# Side-chain substitutions in a minibinder against a TY-Chap domain protein

The target was a TY-Chap central domain-containing protein from Propionibacteriales.

Target sequence: MNKQAEWLTAYVEKCMKEGWGGSMEAPNCFGDIVSFRSGTTECTVRAEDDWPMMVRVMATAVQDARLSLKLLREINEINSSSRVANVWWNDGSVVVECSLFAEAVDGSSLSSACWHVSQVANDIGIGFAAMYDGSTPYAPYTSDSEEAA

Starting binder sequence: NEEDRRIRRLHRRLLKKYLKELREALAALPKSNKLFRKHARHFIKKSKKYLAALKIEGETEEQARRRRRRTRRHIRLAIAILKRVRSQ

Modelled complex:
């Protein structure tokens, strides 16, 4: 990782550790990746050592999802109305992503990207898991009556 | 057996409860909310399917175990989707 990518990584870690609202769990930082749980989703933020330099915010909405034309059409519908985030399927995973140019990254823009990406991922994950025989990275919270089921 | 009969009664009660709640949630969603309306309709369809499956007689132990697992998974996901829909 070059000096610019190392600086950007450190800056991303700072922005993430200084926190944004109480809607996300505290982030874990390891290597060049910052990760956190949001509801049923696993979310990551990474400074990329590439040109142009980007910070990539990603959330895994569902794993092991069966690929079908129906799934791809639903993804296309989401993408056609999404202003901030892209959704795609690859190798069983449905992923929501937003990339920021390094010059645009600060606490506010990163917080907004994380919120939007995680919200889209949480909006689609449970339904996609049910419809396409997948699973969410984290199980939905359950009550005692649900445990008895 | 007695344990399976108890679980069938529980699953029937929960499926009926959440089917009603899903119908109410779908009715409350704006028609423009295509995502959640589509997902709610799917859960309604599956809840009806799992209710019908509780009436099947003569299941092997393995078939009953699979039904209980599938039904529990469905109920948990239905509760979770209702939570998302209601937060819209």
């Amino acid at each position: 990782m070059n000096k610019q990518a190392e600086w950007l990584t450190a800056y991303v870690e700072k922005c993430m550790k200084e926190g944004w609202g109480g809607s996300m769990e505290a982030p874990n930082c390891f290597g060049d990746i910052v990760s956190f749980r949001s509801g049923t989703t696993e979310c990551t933020v990474r400074a990329e050592d590439d040109w142009p330099m980007m910070v990539r915010v990603m959330a895994t909405a569902v794993q092991d999802a069966r690929l079908s034309l129906k799934l791809l059409r639903e993804i296309n519908e989401i993408n056609s109305s999404s202003r901030v985030a892209n959704v795609w399927w690859n190798d069983g995973s449905v992923v929501v992503e937003c990339s920021l140019f390094a010059e645009a990254v600060d606490g506010s823009s990163l917080s907004s990207a994380c919120w939007h990406v995680s919200q889209v991922a949480n909006d689609i994950g449970i339904g996609f898991a049910a419809m396409y025989d997948g699973s969410t990275p984290y199980a939905p919270y359950t009550s005692d009556s649900e445990e008895a089921a | 057996n007695e344990e399976d009969r108890r679980i069938r009664r529980l699953h029937r009660r929960l499926l009926k409860k959440y089917l009603k709640e899903l119908r109410e949630a779908l009715a409350a969603l704006p028609k423009s909310n295509k995502l959640f309306r589509k997902h709610a309709r799917h859960f309604i369809k599956k809840s009806k399917k799992y209710l019908a499956a509780l009436k099947i007689e003569g299941e092997t132990e393995e078939q009953a175990r699979r039904r209980r697992r599938r039904t529990r998974r469905h109920i948990r996901l239905a509760i979770a989707i209702l939570k998302r829909v209601r937060s819209q």

All structures and outcomes described here are unverified predictions from a structural model, not measurements.

## Trial 1: R76→N/L77→Y

In the binder's third helix, R76 formed a salt bridge with the target's E147, and L77 lay against its I126 and A130. With R76→N/L77→Y, predicted affinity fell, and the starting design remained the current lead.

N76 touched target T142, while Y77 met I126, A129 and P140 and hydrogen-bonded to T136. These gains may not have repaid the lost salt bridge and the hydrogen bonds lost by binder H39 and R73.

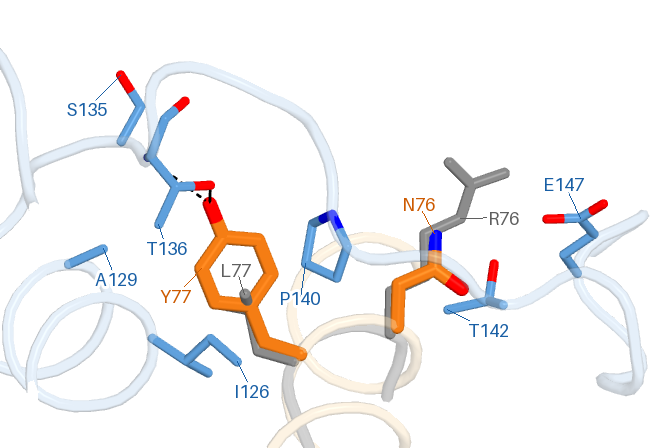
R76→N/L77→Y near target I126, A129, T136, P140, T142 and E147, with old side chains gray, new ones orange and target residues blue. Throughout, dashed lines are the polar contacts of just the one model drawn; a bond that most other predictions lack is treated as absent in the text.

## Trial 2: F36→Y/R84→A

Binder F36, in helix 2, rested on target D123; R84, in helix 3, formed a salt bridge with that aspartate and touched N122. The modelled consequence of F36→Y/R84→A was weaker binding, and the pair was dropped.

Y36 added a hydrogen bond to D123, but A84 had no lasting hold on the target. The new hydroxyl probably could not make up for the missing arginine.

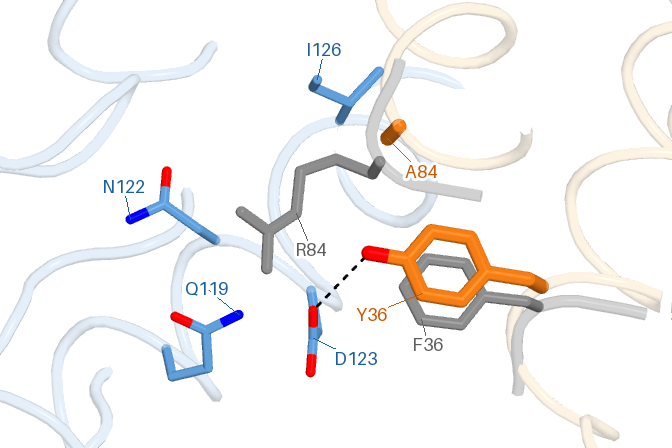
F36→Y/R84→A with target Q119, N122, D123 and I126.

## Trial 3: H42→N/R84→K

Binder H42, in helix 2, leaned on target M131, while R84 engaged N122 and D123. H42→N/R84→K was predicted to disfavor complex formation strongly, and was discarded.

The model could not place this binder reliably. Asparagine offers methionine little nonpolar surface, and lysine keeps arginine's charge without its hydrogen-bonding geometry; either might have mattered.

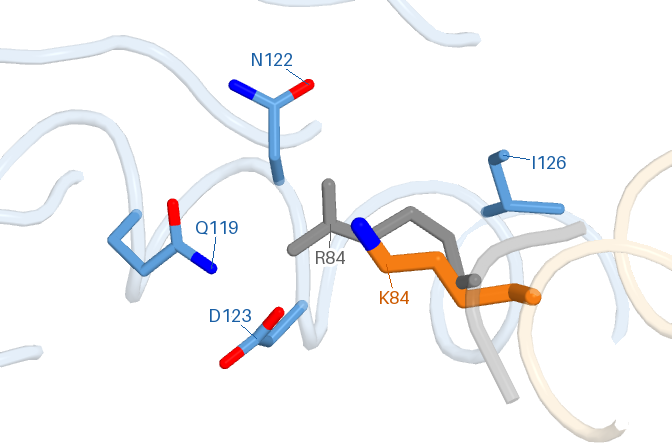
R84→K with target Q119, N122, D123 and I126.

## Trial 4: R76→S/L77→I

The binder's R76 again began paired with target E147, and its L77 against I126 and A130. Versus the current lead, the R76→S/L77→I variant was predicted to be much the weaker binder, and was set aside.

No dependable complex emerged. Serine could not replace the salt bridge, and β-branched isoleucine may have fitted leucine's space poorly.

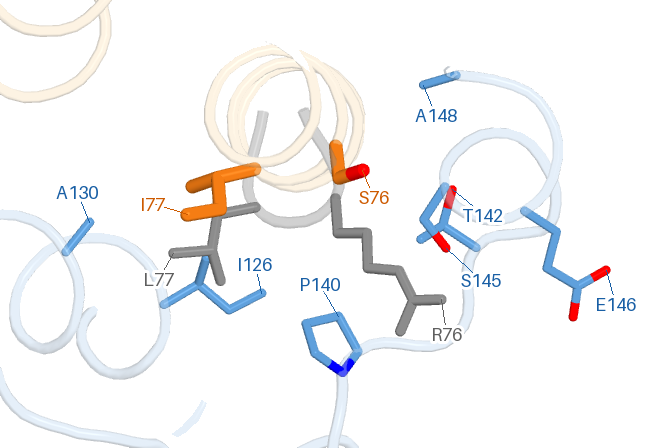
R76→S/L77→I with target I126, A130, P140, T142 and E146.

## Trial 5: L10→R/R84→Y

Binder L10, in helix 1, only grazed the target's terminal A148 and A149, whereas R84 held N122 and D123. Computed binding with L10→R/R84→Y worsened sharply, so the current lead stood.

The binder's placement was too uncertain for contacts to explain the result or for either substitution to be blamed.

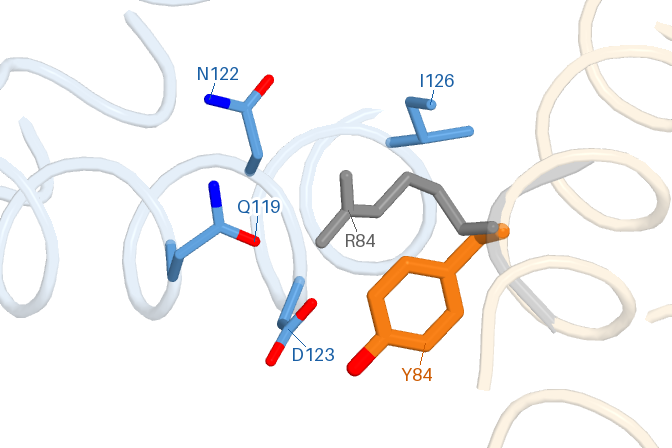
R84→Y, laid onto the earlier design's pose, with target Q119, N122, D123 and I126.

## Trial 6: L10→R/H39→F

Binder L10 skimmed the end of the target chain; H39, in helix 2, hydrogen-bonded to target E74 and lay against G127, F128 and M131. The binder bearing L10→R/H39→F was expected to stick better, and it became the current lead.

R10 hydrogen-bonded to the backbone of target A148. F39 gave up the bond to E74 but added I124 to its neighbors, and binder K38 switched its salt bridge from E77 to E74. Phenylalanine plausibly suited this largely nonpolar patch better than histidine, although the credit could not be divided between the substitutions.

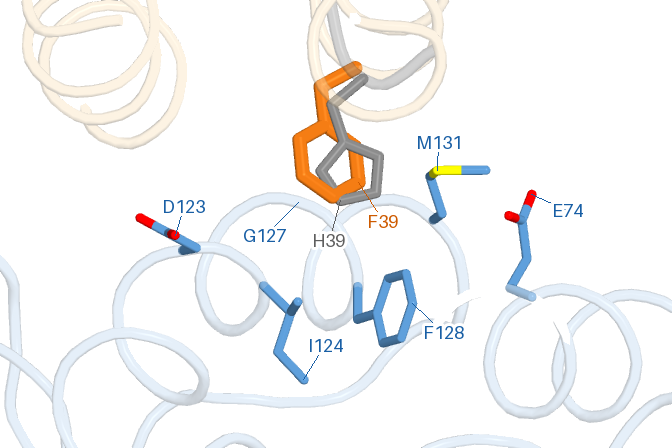
H39→F with target E74, I124, G127, F128 and M131.

## Trial 7: L35→N/I79→V

In the current lead, L35 of helix 2 touched target F128, and I79 of helix 3 touched E146. Once the binder carried L35→N/I79→V, its predicted affinity dropped steeply, and the pair was rejected.

The model found no convincing arrangement. A polar amide beside F128 and a shorter side chain beside E146 could each have weakened nonpolar packing.

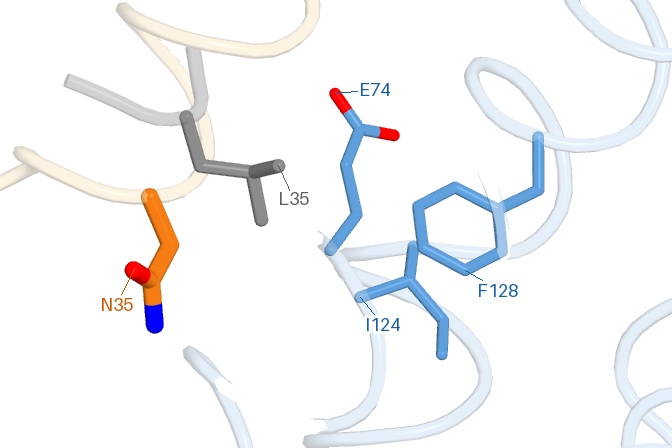
L35→N with target E74, I124 and F128.

## Trial 8: A80→I/K83→H

In binder helix 3, A80 sat against target P140, and K83 brushed E146. For A80→I/K83→H, the computed result was far poorer binding, leaving the current lead in place.

I80 reached both I126 and P140, while H83 made no persistent contact. The contacts did not explain the decline, though isoleucine may have crowded a tight site.

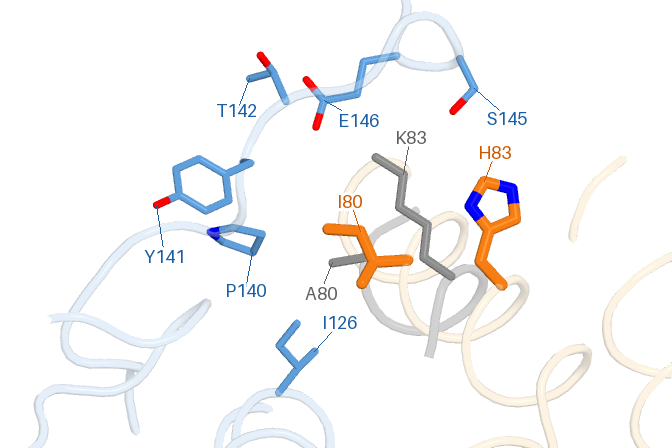
A80→I/K83→H with target I126, P140, Y141, T142 and E146.

## Trial 9: R72→K/A80→L

Binder R72, in helix 3, lay along target A149 and hydrogen-bonded to its backbone; A80 adjoined P140. R72→K/A80→L likely disfavored complex formation by a wide margin, and was not kept.

K72 still touched A149 but lost the hydrogen bond, and L80 contacted I126 and P140. A second setback with a larger residue at 80 suggested limited room, although the lysine might also have been responsible.

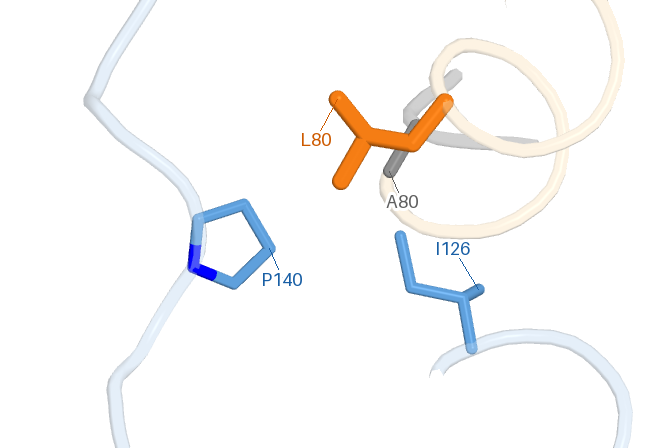
A80→L with target I126 and P140.

## Trial 10: H11→R/K83→A

Binder H11, in helix 1, rested against target A149, and K83 had only a glancing contact with E146. Against the current lead, the H11→R/K83→A variant was predicted to be about as good a binder, and was not adopted.

R11 hydrogen-bonded to the A149 backbone as binder R72 lost its own bond there, perhaps an even trade. A83 stayed clear of the target, suggesting that the lysine had contributed little.

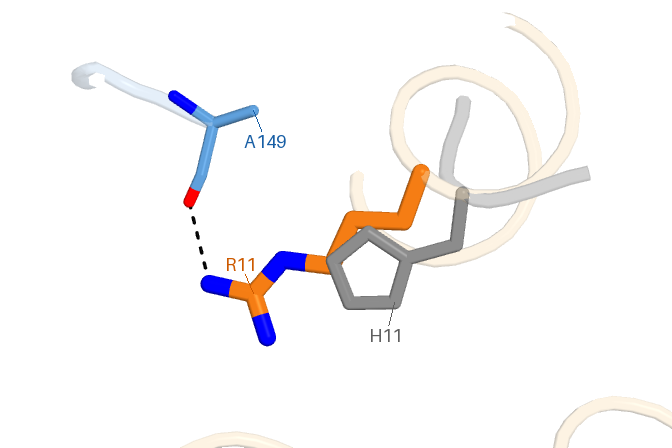
H11→R with target A149.

## Trial 11: H42→F/R84→Y

Binder H42 contacted target M131, and R84 touched N122 while pairing with D123. Modelled binding with H42→F/R84→Y improved, and both substitutions joined R10 and F39 in the current lead.

F42 covered A130 as well as M131, plausibly a better match for those nonpolar side chains. Y84 lay against N122 and D123 and hydrogen-bonded to Q119 and D123, while binder K38 regained its salt bridge to E77. R10 and Y84 had fared badly together in trial 5, so their value apparently depended on the phenylalanine at 39, at 42, or at both.

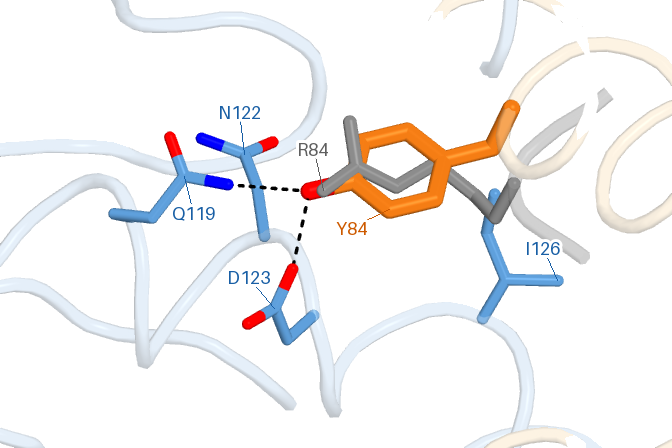
R84→Y with target Q119, N122, D123 and I126.

## Trial 12: F42→H/R72→H

Binder F42 covered target A130 and M131, and R72 bonded to the A149 backbone. The binder bearing F42→H/R72→H was predicted to stick far less well than the current lead, which was retained.

H42 kept the same neighbors, and H72 touched A149 without the hydrogen bond. Binder L77 lost contact with A130, and R73 its bond to A129. The more polar ring at 42 may have loosened this region, but the change at 72 prevented a clean attribution.

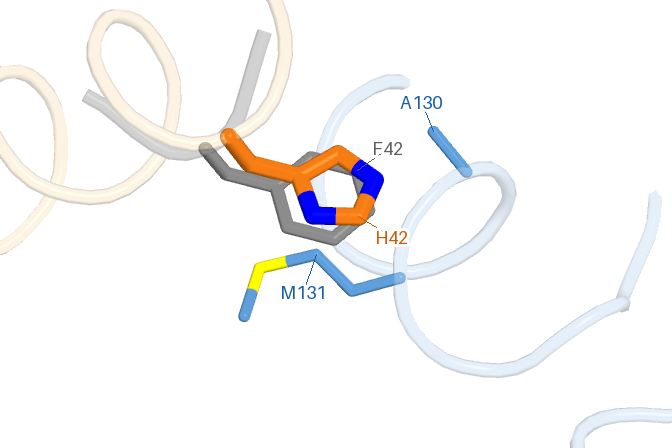
F42→H with target A130 and M131.

## Trial 13: K34→R/A80→G

Binder K34, in helix 2, had no regular partner on the target, while A80 now nestled against I126 and P140. With K34→R/A80→G in place, expected affinity held roughly steady, and the current lead was unchanged.

R34 formed a salt bridge with target E77, and binder R76 engaged Y141. These gains may have offset the faint contacts of G80 and the hydrogen bonds lost by R10 and R72.

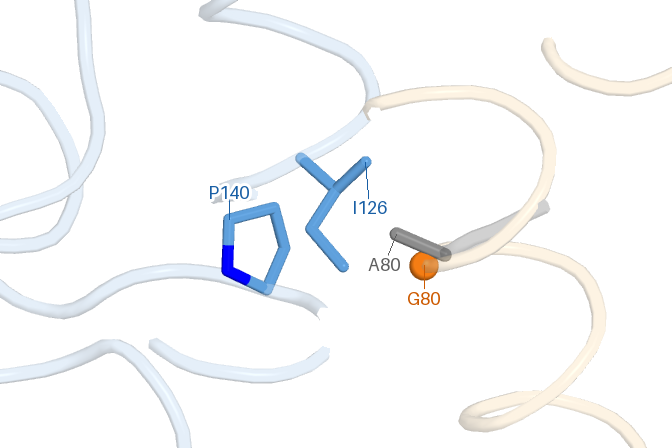
A80→G with target I126 and P140.

## Trial 14: R72→K/R76→L

Binder R72 held target A149, whereas R76 by now only skimmed E147. The predicted effect of R72→K/R76→L was a large loss of binding, and neither substitution was carried forward.

The binder shifted on the target: K72 met S145 and A148, and L76 met P140, D144 and A148. Binder R10 and L14 lost their holds on A148 and A149. The arginines may have helped to position this acidic end of the target.

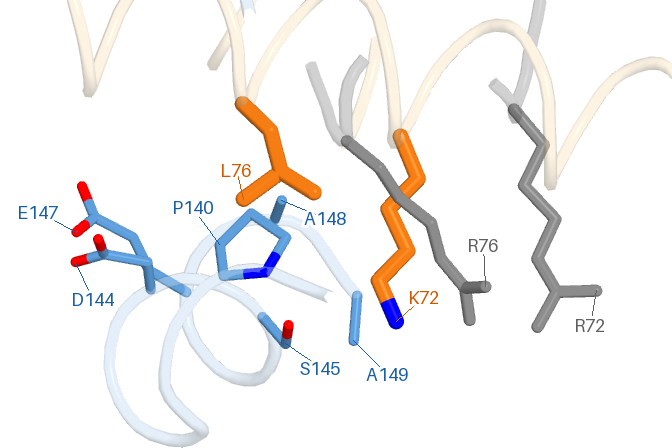
R72→K/R76→L with target P140, D144, S145, E147, A148 and A149.

## Trial 15: R73→K/I81→F

In binder helix 3, R73 hydrogen-bonded to the backbone of target A129 and G134, and I81 abutted I126. R73→K/I81→F likely left complex formation about the same, and did not displace the current lead.

K73 retained the bond to G134 alone, and F81 scarcely reached I126. Both positions seemed to tolerate some loss of contact.

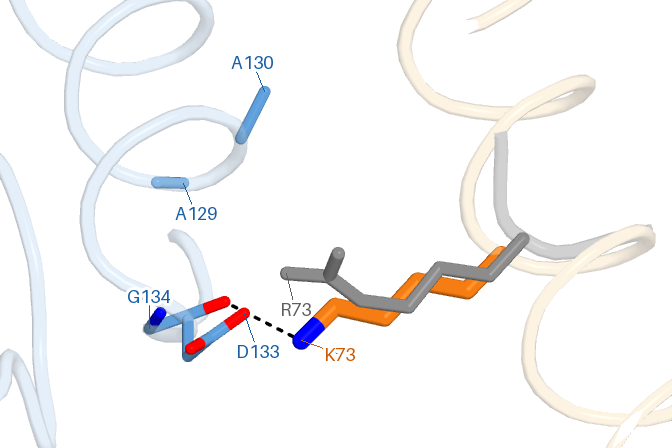
R73→K with target A129, A130, D133 and G134.

## Trial 16: K38→G/K83→R

Binder K38, in helix 2, bridged target E74 and E77, while K83 lightly touched Y141, T142 and S143. Relative to the current lead, the K38→G/K83→R variant was probably a far weaker binder, and was rejected.

No trustworthy placement was obtained. Glycine removed the charge facing the glutamates and tends to destabilize helices, making it the likelier cause, though it was not tested alone.

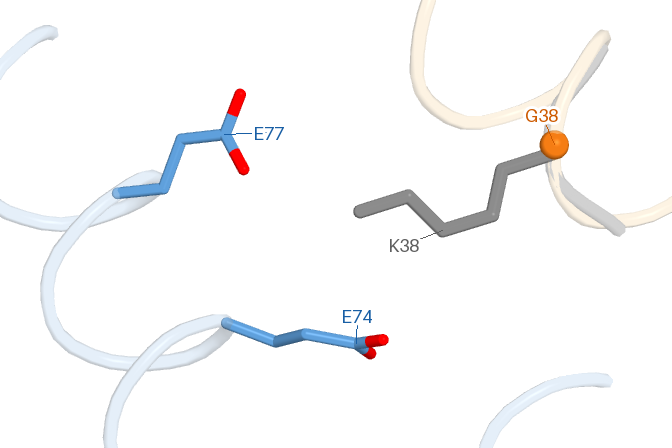
K38→G, laid onto the earlier design's pose, with target E74 and E77.

## The final design and the target's preferences

The best design came from trial 11 and carried L10→R/H39→F/H42→F/R84→Y. It was predicted to bind far better than the starting design, through a confidently modelled interface.

Final binder sequence: NEEDRRIRRRHRRLLKKYLKELREALAALPKSNKLFRKFARFFIKKSKKYLAALKIEGETEEQARRRRRRTRRHIRLAIAILKYVRSQ

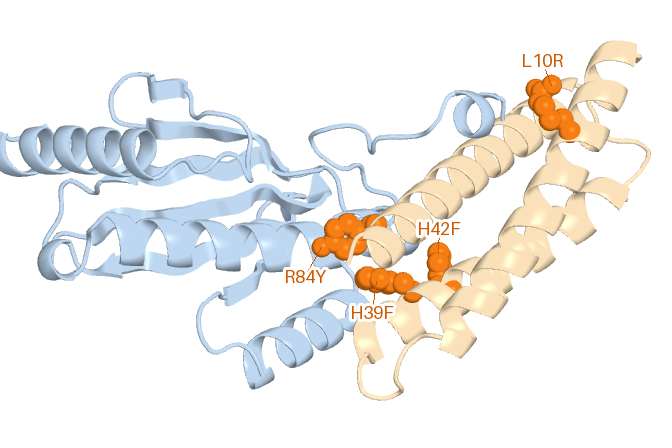
The whole final complex, with the target pale blue, the binder pale orange and side chains that differ from the start as orange spheres.

The predictions favored nonpolar cover for the target helix running from I124 to M131. Phenylalanines at binder positions 39, 42 and 43 supplied it, supported by L77, I81 and a small residue at 80, beside target I126 and P140. Binder L35 and F36 lay against target D123.

Around that core, they favored polar partners: lysine at binder position 38 for target E74 and E77, a positive side chain at 73 for the G134 backbone, and tyrosine at 84 for Q119 and D123, provided the new phenylalanines were present. Arginines at 10 and 72 bonded to the target's terminal A148 and A149, although those bonds were sometimes lost without a net penalty.

Because substitutions came in pairs, the cautions remained inferences. The predictions argued against bulk at binder position 80, polar residues at 35 or 42, glycine at 38, and replacing R72 or R76. Added contacts alone did not ensure better predicted binding.